# Design review: a minibinder against a Lactobacillaceae helix-turn-helix regulator

The starting design was a helical minibinder of 84 residues that could not be placed reliably on its target, a helix-turn-helix transcriptional regulator from Lactobacillaceae (possibly a single domain of it).

Target sequence: MKIDDFIKEECQNSDFKKSFDIERGKLKVAVAVYNARTDAGLTQAALSQLAGLSPKTIAAIEQGDNVSFDDFFAIMSVLGKEVEIKVL

Starting design: MRERFREVVRENLPRIVEFLADAPEIARRFGEEAVRIAEEARSPAEFTRRYILAALQALDEAARSNPEAVPRGEEGRRELLSLL

All structures and effects on binding were computed rather than measured, with each verdict resting on how a structure prediction model rated the interface. Each trial was made on the best design so far, called the reference, and compared with it.

## Trial 1: F5->W, A45->L, R49->W and L83->I

These swaps enlarged binder F5 in helix 1, put bulky hydrophobic groups at A45 and R49 in helix 3, and reshaped L83 in helix 4. None of the old residues had assignable contacts. Predicted binding was weaker. The pose stayed uncertain, and no single swap could be blamed.

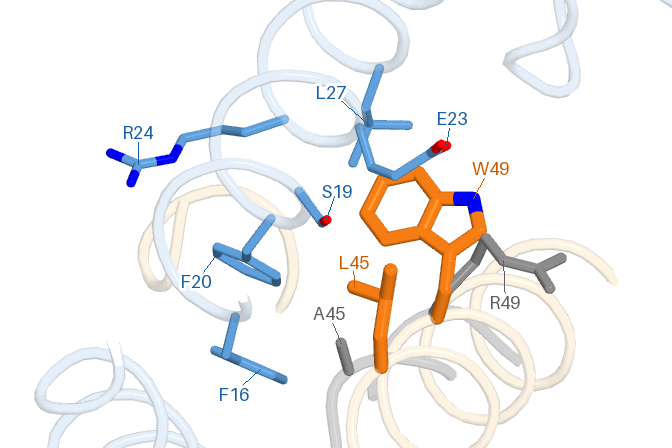
R49->W and A45->L near target F20, E23 and L27, with the old binder laid onto the new pose; old side chains are gray, new ones orange and target residues blue. Only one of the repeated predictions is pictured each time, with dashes for its possible hydrogen bonds; the text counts only contacts that most of the models share.

## Trial 2: R49->Q

Binder R49, still without known partners, became a neutral glutamine. The calculation disfavored the swap. The positive charge may have been useful, but no dependable pose emerged to show how.

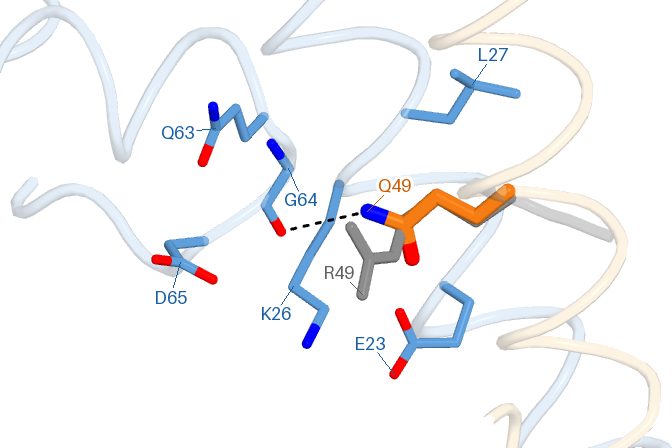
R49->Q with target E23, K26, L27 and D65.

## Trial 3: R64->K

Lysine replaced binder R64 in helix 3, whose contacts were also undefined. Predicted binding was essentially unchanged, and arginine stayed. K64 hydrogen-bonded to target T38, and the similarity of these long, positive side chains may explain the tie.

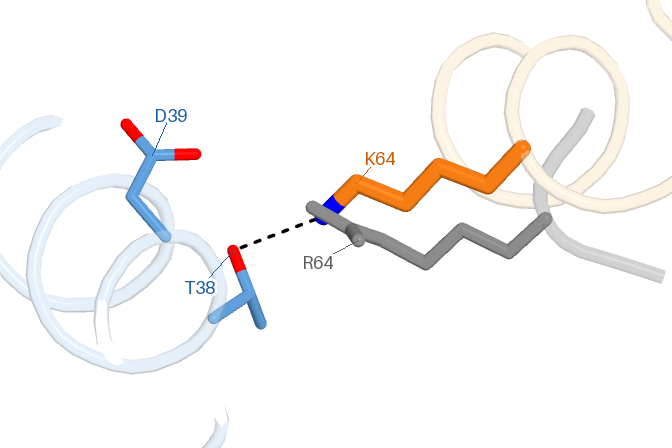
R64->K beside target T38 and D39.

## Trial 4: P44->R

Binder P44, a compact helix 3 residue with no established contacts, became a long, charged arginine. The variant was predicted to bind more weakly. Its placement remained unresolved, leaving the cause unknown.

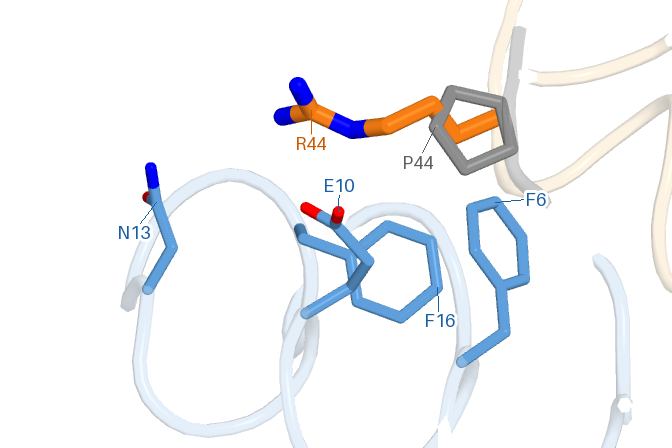
P44->R near target F6, E10, N13 and F16.

## Trial 5: E46->H

Histidine replaced the acidic binder E46 in helix 3, which had no defined partners. The modelled interface improved, and this design became the reference. The binder now had a definite pose, with H46 just grazing target E23 and D65. As both are acidic, the gain probably owed more to removing a repelling charge than to histidine's own contacts.

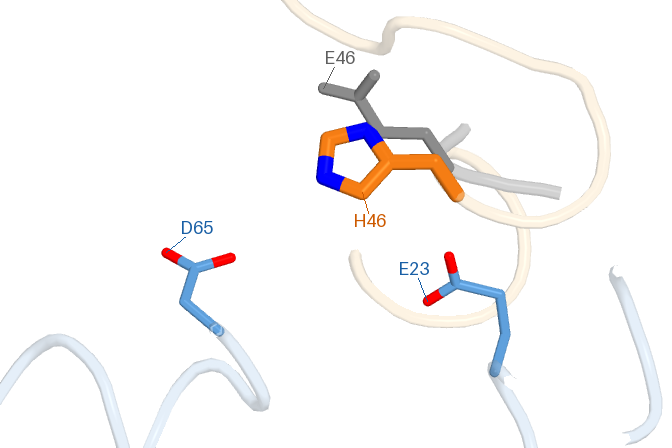
E46->H beside target E23 and D65.

## Trial 6: N12->D

Binder N12 in helix 1 lay against target K2 and I3 and hydrogen-bonded to the backbone of M1 and I3. With aspartate there, predicted binding was stronger, and the swap was carried forward. D12 kept these contacts except the bond to M1, although it brought a like charge near target D4. Elsewhere, binder R15 gained a salt bridge with D4 and binder F47 settled against I3, so the benefit may have been indirect.

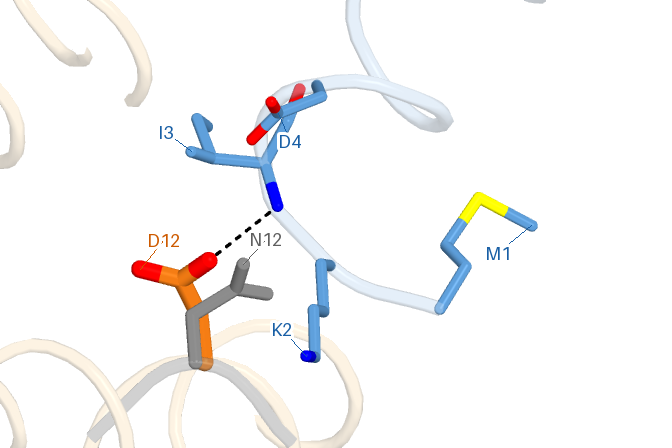
N12->D with target M1, K2, I3 and D4.

## Trial 7: L53->F

Binder L53 in helix 3, which rested on target A30 and Q63, became phenylalanine. The modelled interface deteriorated sharply. The ring reached target L27, A30, V31, Y34 and E62, but left Q63, and binder Q57 lost its hydrogen bond to the E62 backbone. The extra bulk probably disturbed the local fit despite touching more of the target.

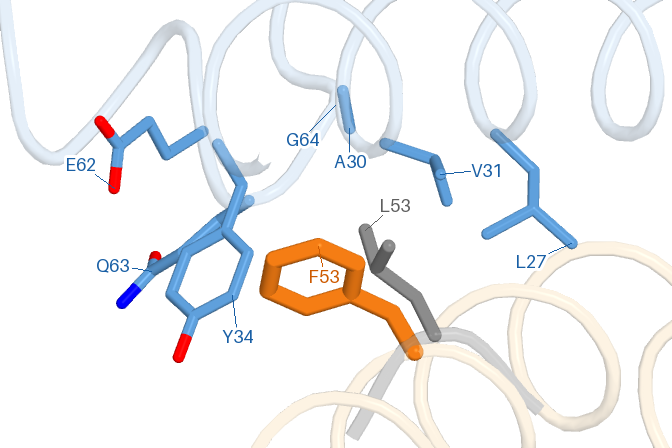
L53->F among target L27, A30, V31, Y34, E62 and Q63.

## Trial 8: V9->L, R49->D, Y51->L and D60->E

In the reference, binder R49 lay along target E23, K26, L27 and G64, formed salt bridges with E23 and D65, and hydrogen-bonded to the backbone of Q63 and G64. Binder Y51 touched target I3, binder D60 hydrogen-bonded to target Y34, and V9 had no lasting contact. Together, the swaps were strongly disfavored by the calculation. The pose became unreliable. An aspartate facing target E23 and D65 is a plausible cause, though that swap was not isolated.

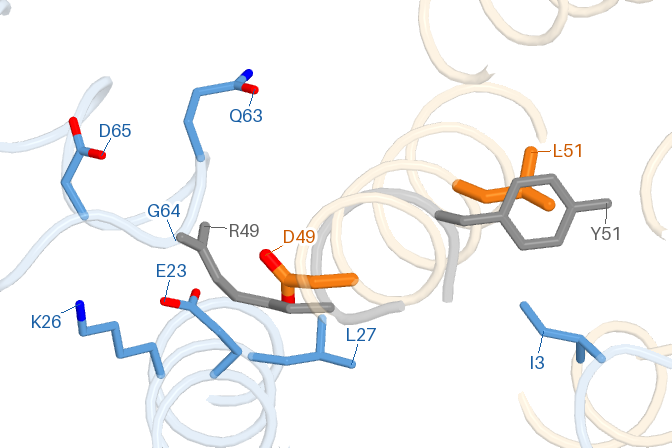
R49->D and Y51->L with target I3, E23, K26 and D65.

## Trial 9: L84->G

The binder's terminal loop residue, L84, leaned on target F20, R24 and L27, while its backbone hydrogen-bonded to R24. Cutting it back to glycine was computed to be unfavorable. Only the backbone bond survived, suggesting that the hydrophobic side chain helped hold this end in place.

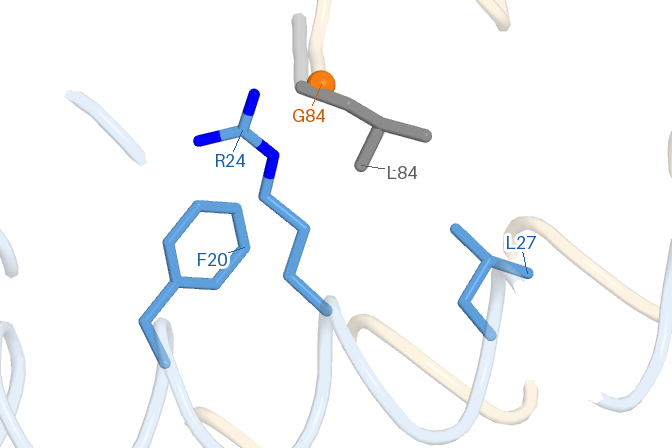
L84->G near target F20, R24 and L27.

## Trial 10: L84->I

The same leucine, in contact with target F20, R24 and L27, became isoleucine. Predicted binding stayed about level, so the reference kept leucine. I84 retained the backbone bond to R24 and the packing against L27, which was apparently enough without F20.

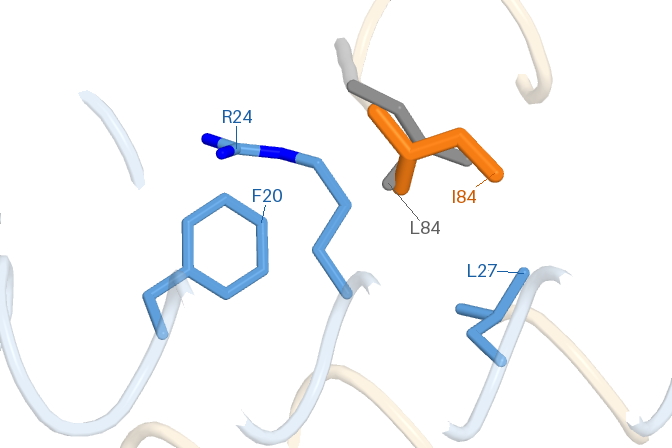
L84->I near target F20, R24 and L27.

## Trial 11: Q57->A

Binder Q57 in helix 3 sat against target Y34 and hydrogen-bonded to the backbone of target E62. The alanine variant was predicted to bind far more weakly. A57 made no persistent contact, binder R49 lost its packing against target L27, and binder R64 lost its salt bridge with target D39. Glutamine's reach and amide group probably helped seat a long stretch of the helix.

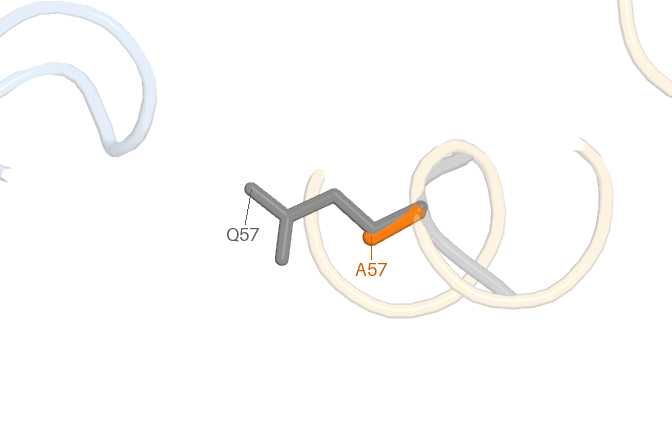
Q57->A, with the old binder laid onto the new pose and no target residue close enough to draw.

## Trial 12: R4->Y, V8->K, A45->V and L83->S

Binder R4 touched target F6 and formed salt bridges with E9 and E10, while binder V8 covered target I3 and F6. Binder A45 nestled among target F16, S19, F20 and E23, and binder L83 met target D4 and I7. Predicted binding was much weaker after the swaps, and no trustworthy pose remained. Removing arginine's charge and placing polar groups against hydrophobic surface could both have contributed, but the effects could not be separated.

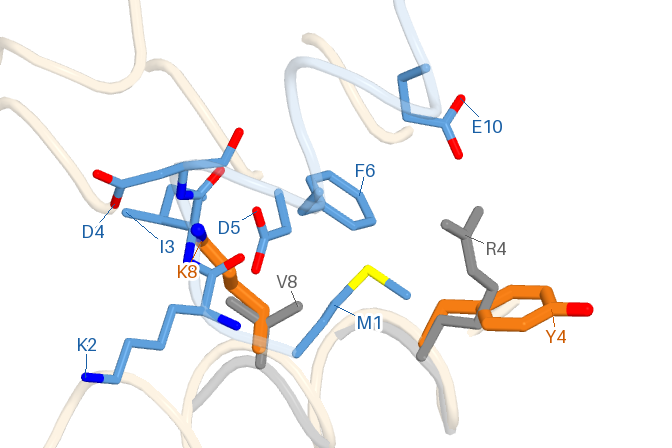
R4->Y and V8->K near target I3, F6 and E10, with the variant laid onto the earlier design's pose.

## Trial 13: A45->I

Binder A45, surrounded by target F16, S19, F20 and E23, grew to isoleucine. The modelled interface deteriorated. I45 had the same neighbors, but binder F47 parted from target I3, and binder R49 lost its packing with target K26 and its bond to the Q63 backbone. The branched side chain may have nudged helix 3 out of position.

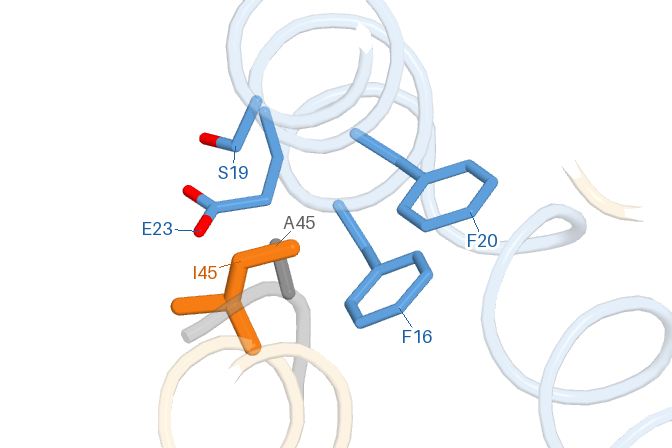
A45->I among target F16, S19, F20 and E23.

## Trial 14: V8->E, E11->D, I52->Y and E61->M

Before these swaps, binder V8 contacted target I3 and F6, and binder E11 lay against target M1 and hydrogen-bonded to its backbone. Binder I52 met target L27, and binder E61 brushed target Y34. The combination was computed to be highly unfavorable. E8 touched target M1 and F6 but not I3, D11 scarcely reached M1, Y52 stayed on L27, and M61 had no stable partner. Binder D12, P44 and A45 also lost some packing, though the L84 backbone gained a bond to target K28. A charge on the hydrophobic patch and a shorter reach at position 11 are possible causes, neither tested alone.

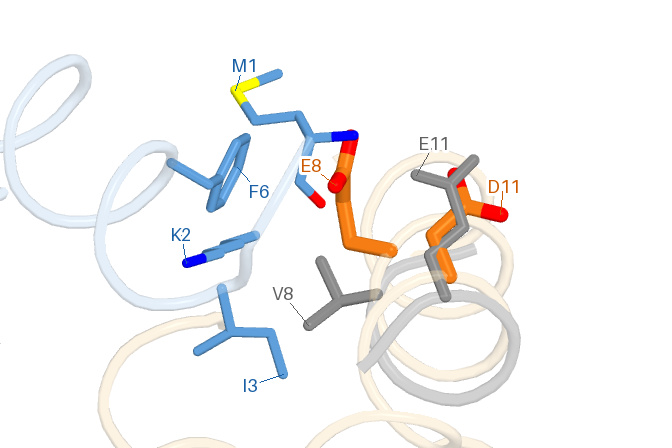
V8->E and E11->D with target M1, K2, I3 and F6.

## Trial 15: D12->E, F47->V, E61->Q and R64->M

Binder D12 contacted target K2 and I3, F47 rested on target I3 and F6, and E61 skimmed target Y34. Binder R64 hydrogen-bonded to target T38 and paired with D39. The variant was predicted to bind more weakly. E12 held I3 but not K2, V47 fell out of contact, Q61 still skimmed Y34, and M64 merely lay against T38. Binder R15 lost its salt bridge with target D4 and came near the like charge of K2. Binder P44 left target F6 and E10, while the binder's own M1 reached target E10 and F16. The lost salt bridges offer a likely but unproven explanation.

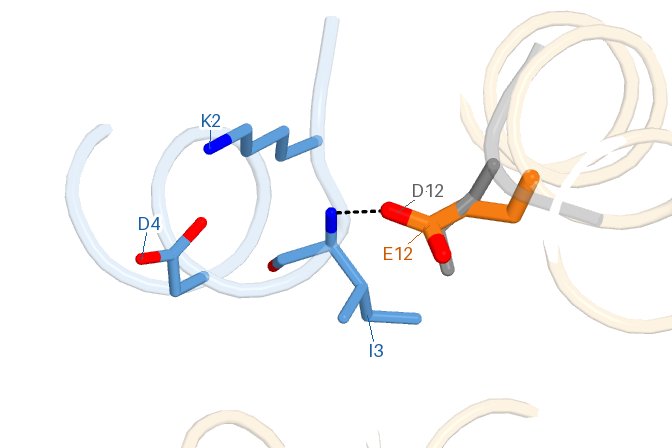
D12->E beside target K2, I3 and D4.

## Trial 16: F5->L, E18->D, T48->V and L84->I

Binder F5 touched target F6, and E18, also in helix 1, had no regular partner. Binder T48 in helix 3 faced target I7 and F20, and L84 lay on target F20, R24 and L27. The variant was predicted to bind more tightly and became the reference. V48 contacted target I3 and F6 as well as I7 and F20. L5 stayed on F6, D18 remained unengaged, and I84 touched R24 and L27 without the backbone bond. Binder H46 closed onto target E23, while binder F47 left target I3 and F6 and binder P44 left target E10. Exchanging threonine's hydroxyl for a methyl in hydrophobic surroundings plausibly helped, but only L84->I had been tried alone, with no clear effect.

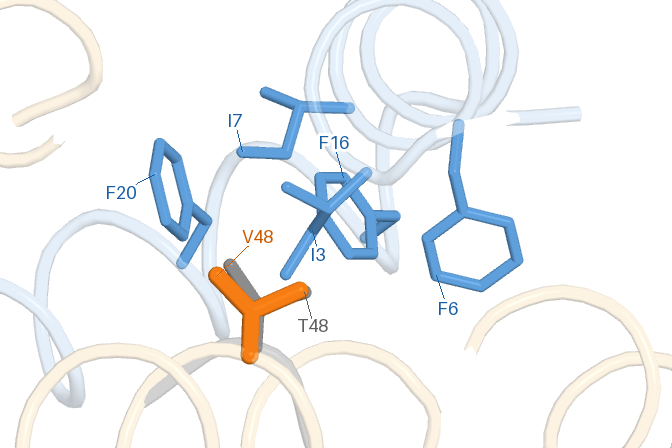
T48->V among target I3, F6, I7, F16 and F20.

## The final design

The best design came from trial 16 and carried F5->L, N12->D, E18->D, E46->H, T48->V and L84->I. It was predicted to bind far more tightly than the start, with a confidently modelled interface.

Final sequence: MRERLREVVREDLPRIVDFLADAPEIARRFGEEAVRIAEEARSPAHFVRRYILAALQALDEAARSNPEAVPRGEEGRRELLSLI

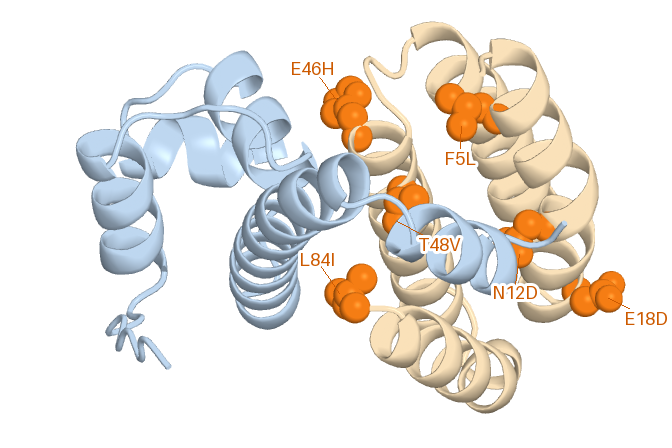
The whole final complex, with the target pale blue, the binder pale orange and side chains that differ from the start as orange spheres.

## What this target wants from a binder

The predictions favor hydrophobic cover for target I3, F6, I7, F16 and F20, supplied by binder L5, V8, P44, A45, V48, Y51 and L83. Target L27 was covered by binder I52 and by position 84, where leucine and isoleucine fared alike.

Around that core, they favor arginines facing the target's acids: binder R4 at E9 and E10, R15 at D4, R49 at E23 and D65, and R64 at D39, although lysine matched R64 in the starting design. They also favor glutamine at binder position 57, reaching target Y34 and the E62 backbone, and aspartate over asparagine at position 12.

The single swaps argue against glutamate at binder position 46, arginine at 44, glutamine at 49, extra bulk at 45 or 53, and trimming 57 or 84. Charge at position 8 also looks unfavorable in the predictions, though it appeared only alongside other swaps.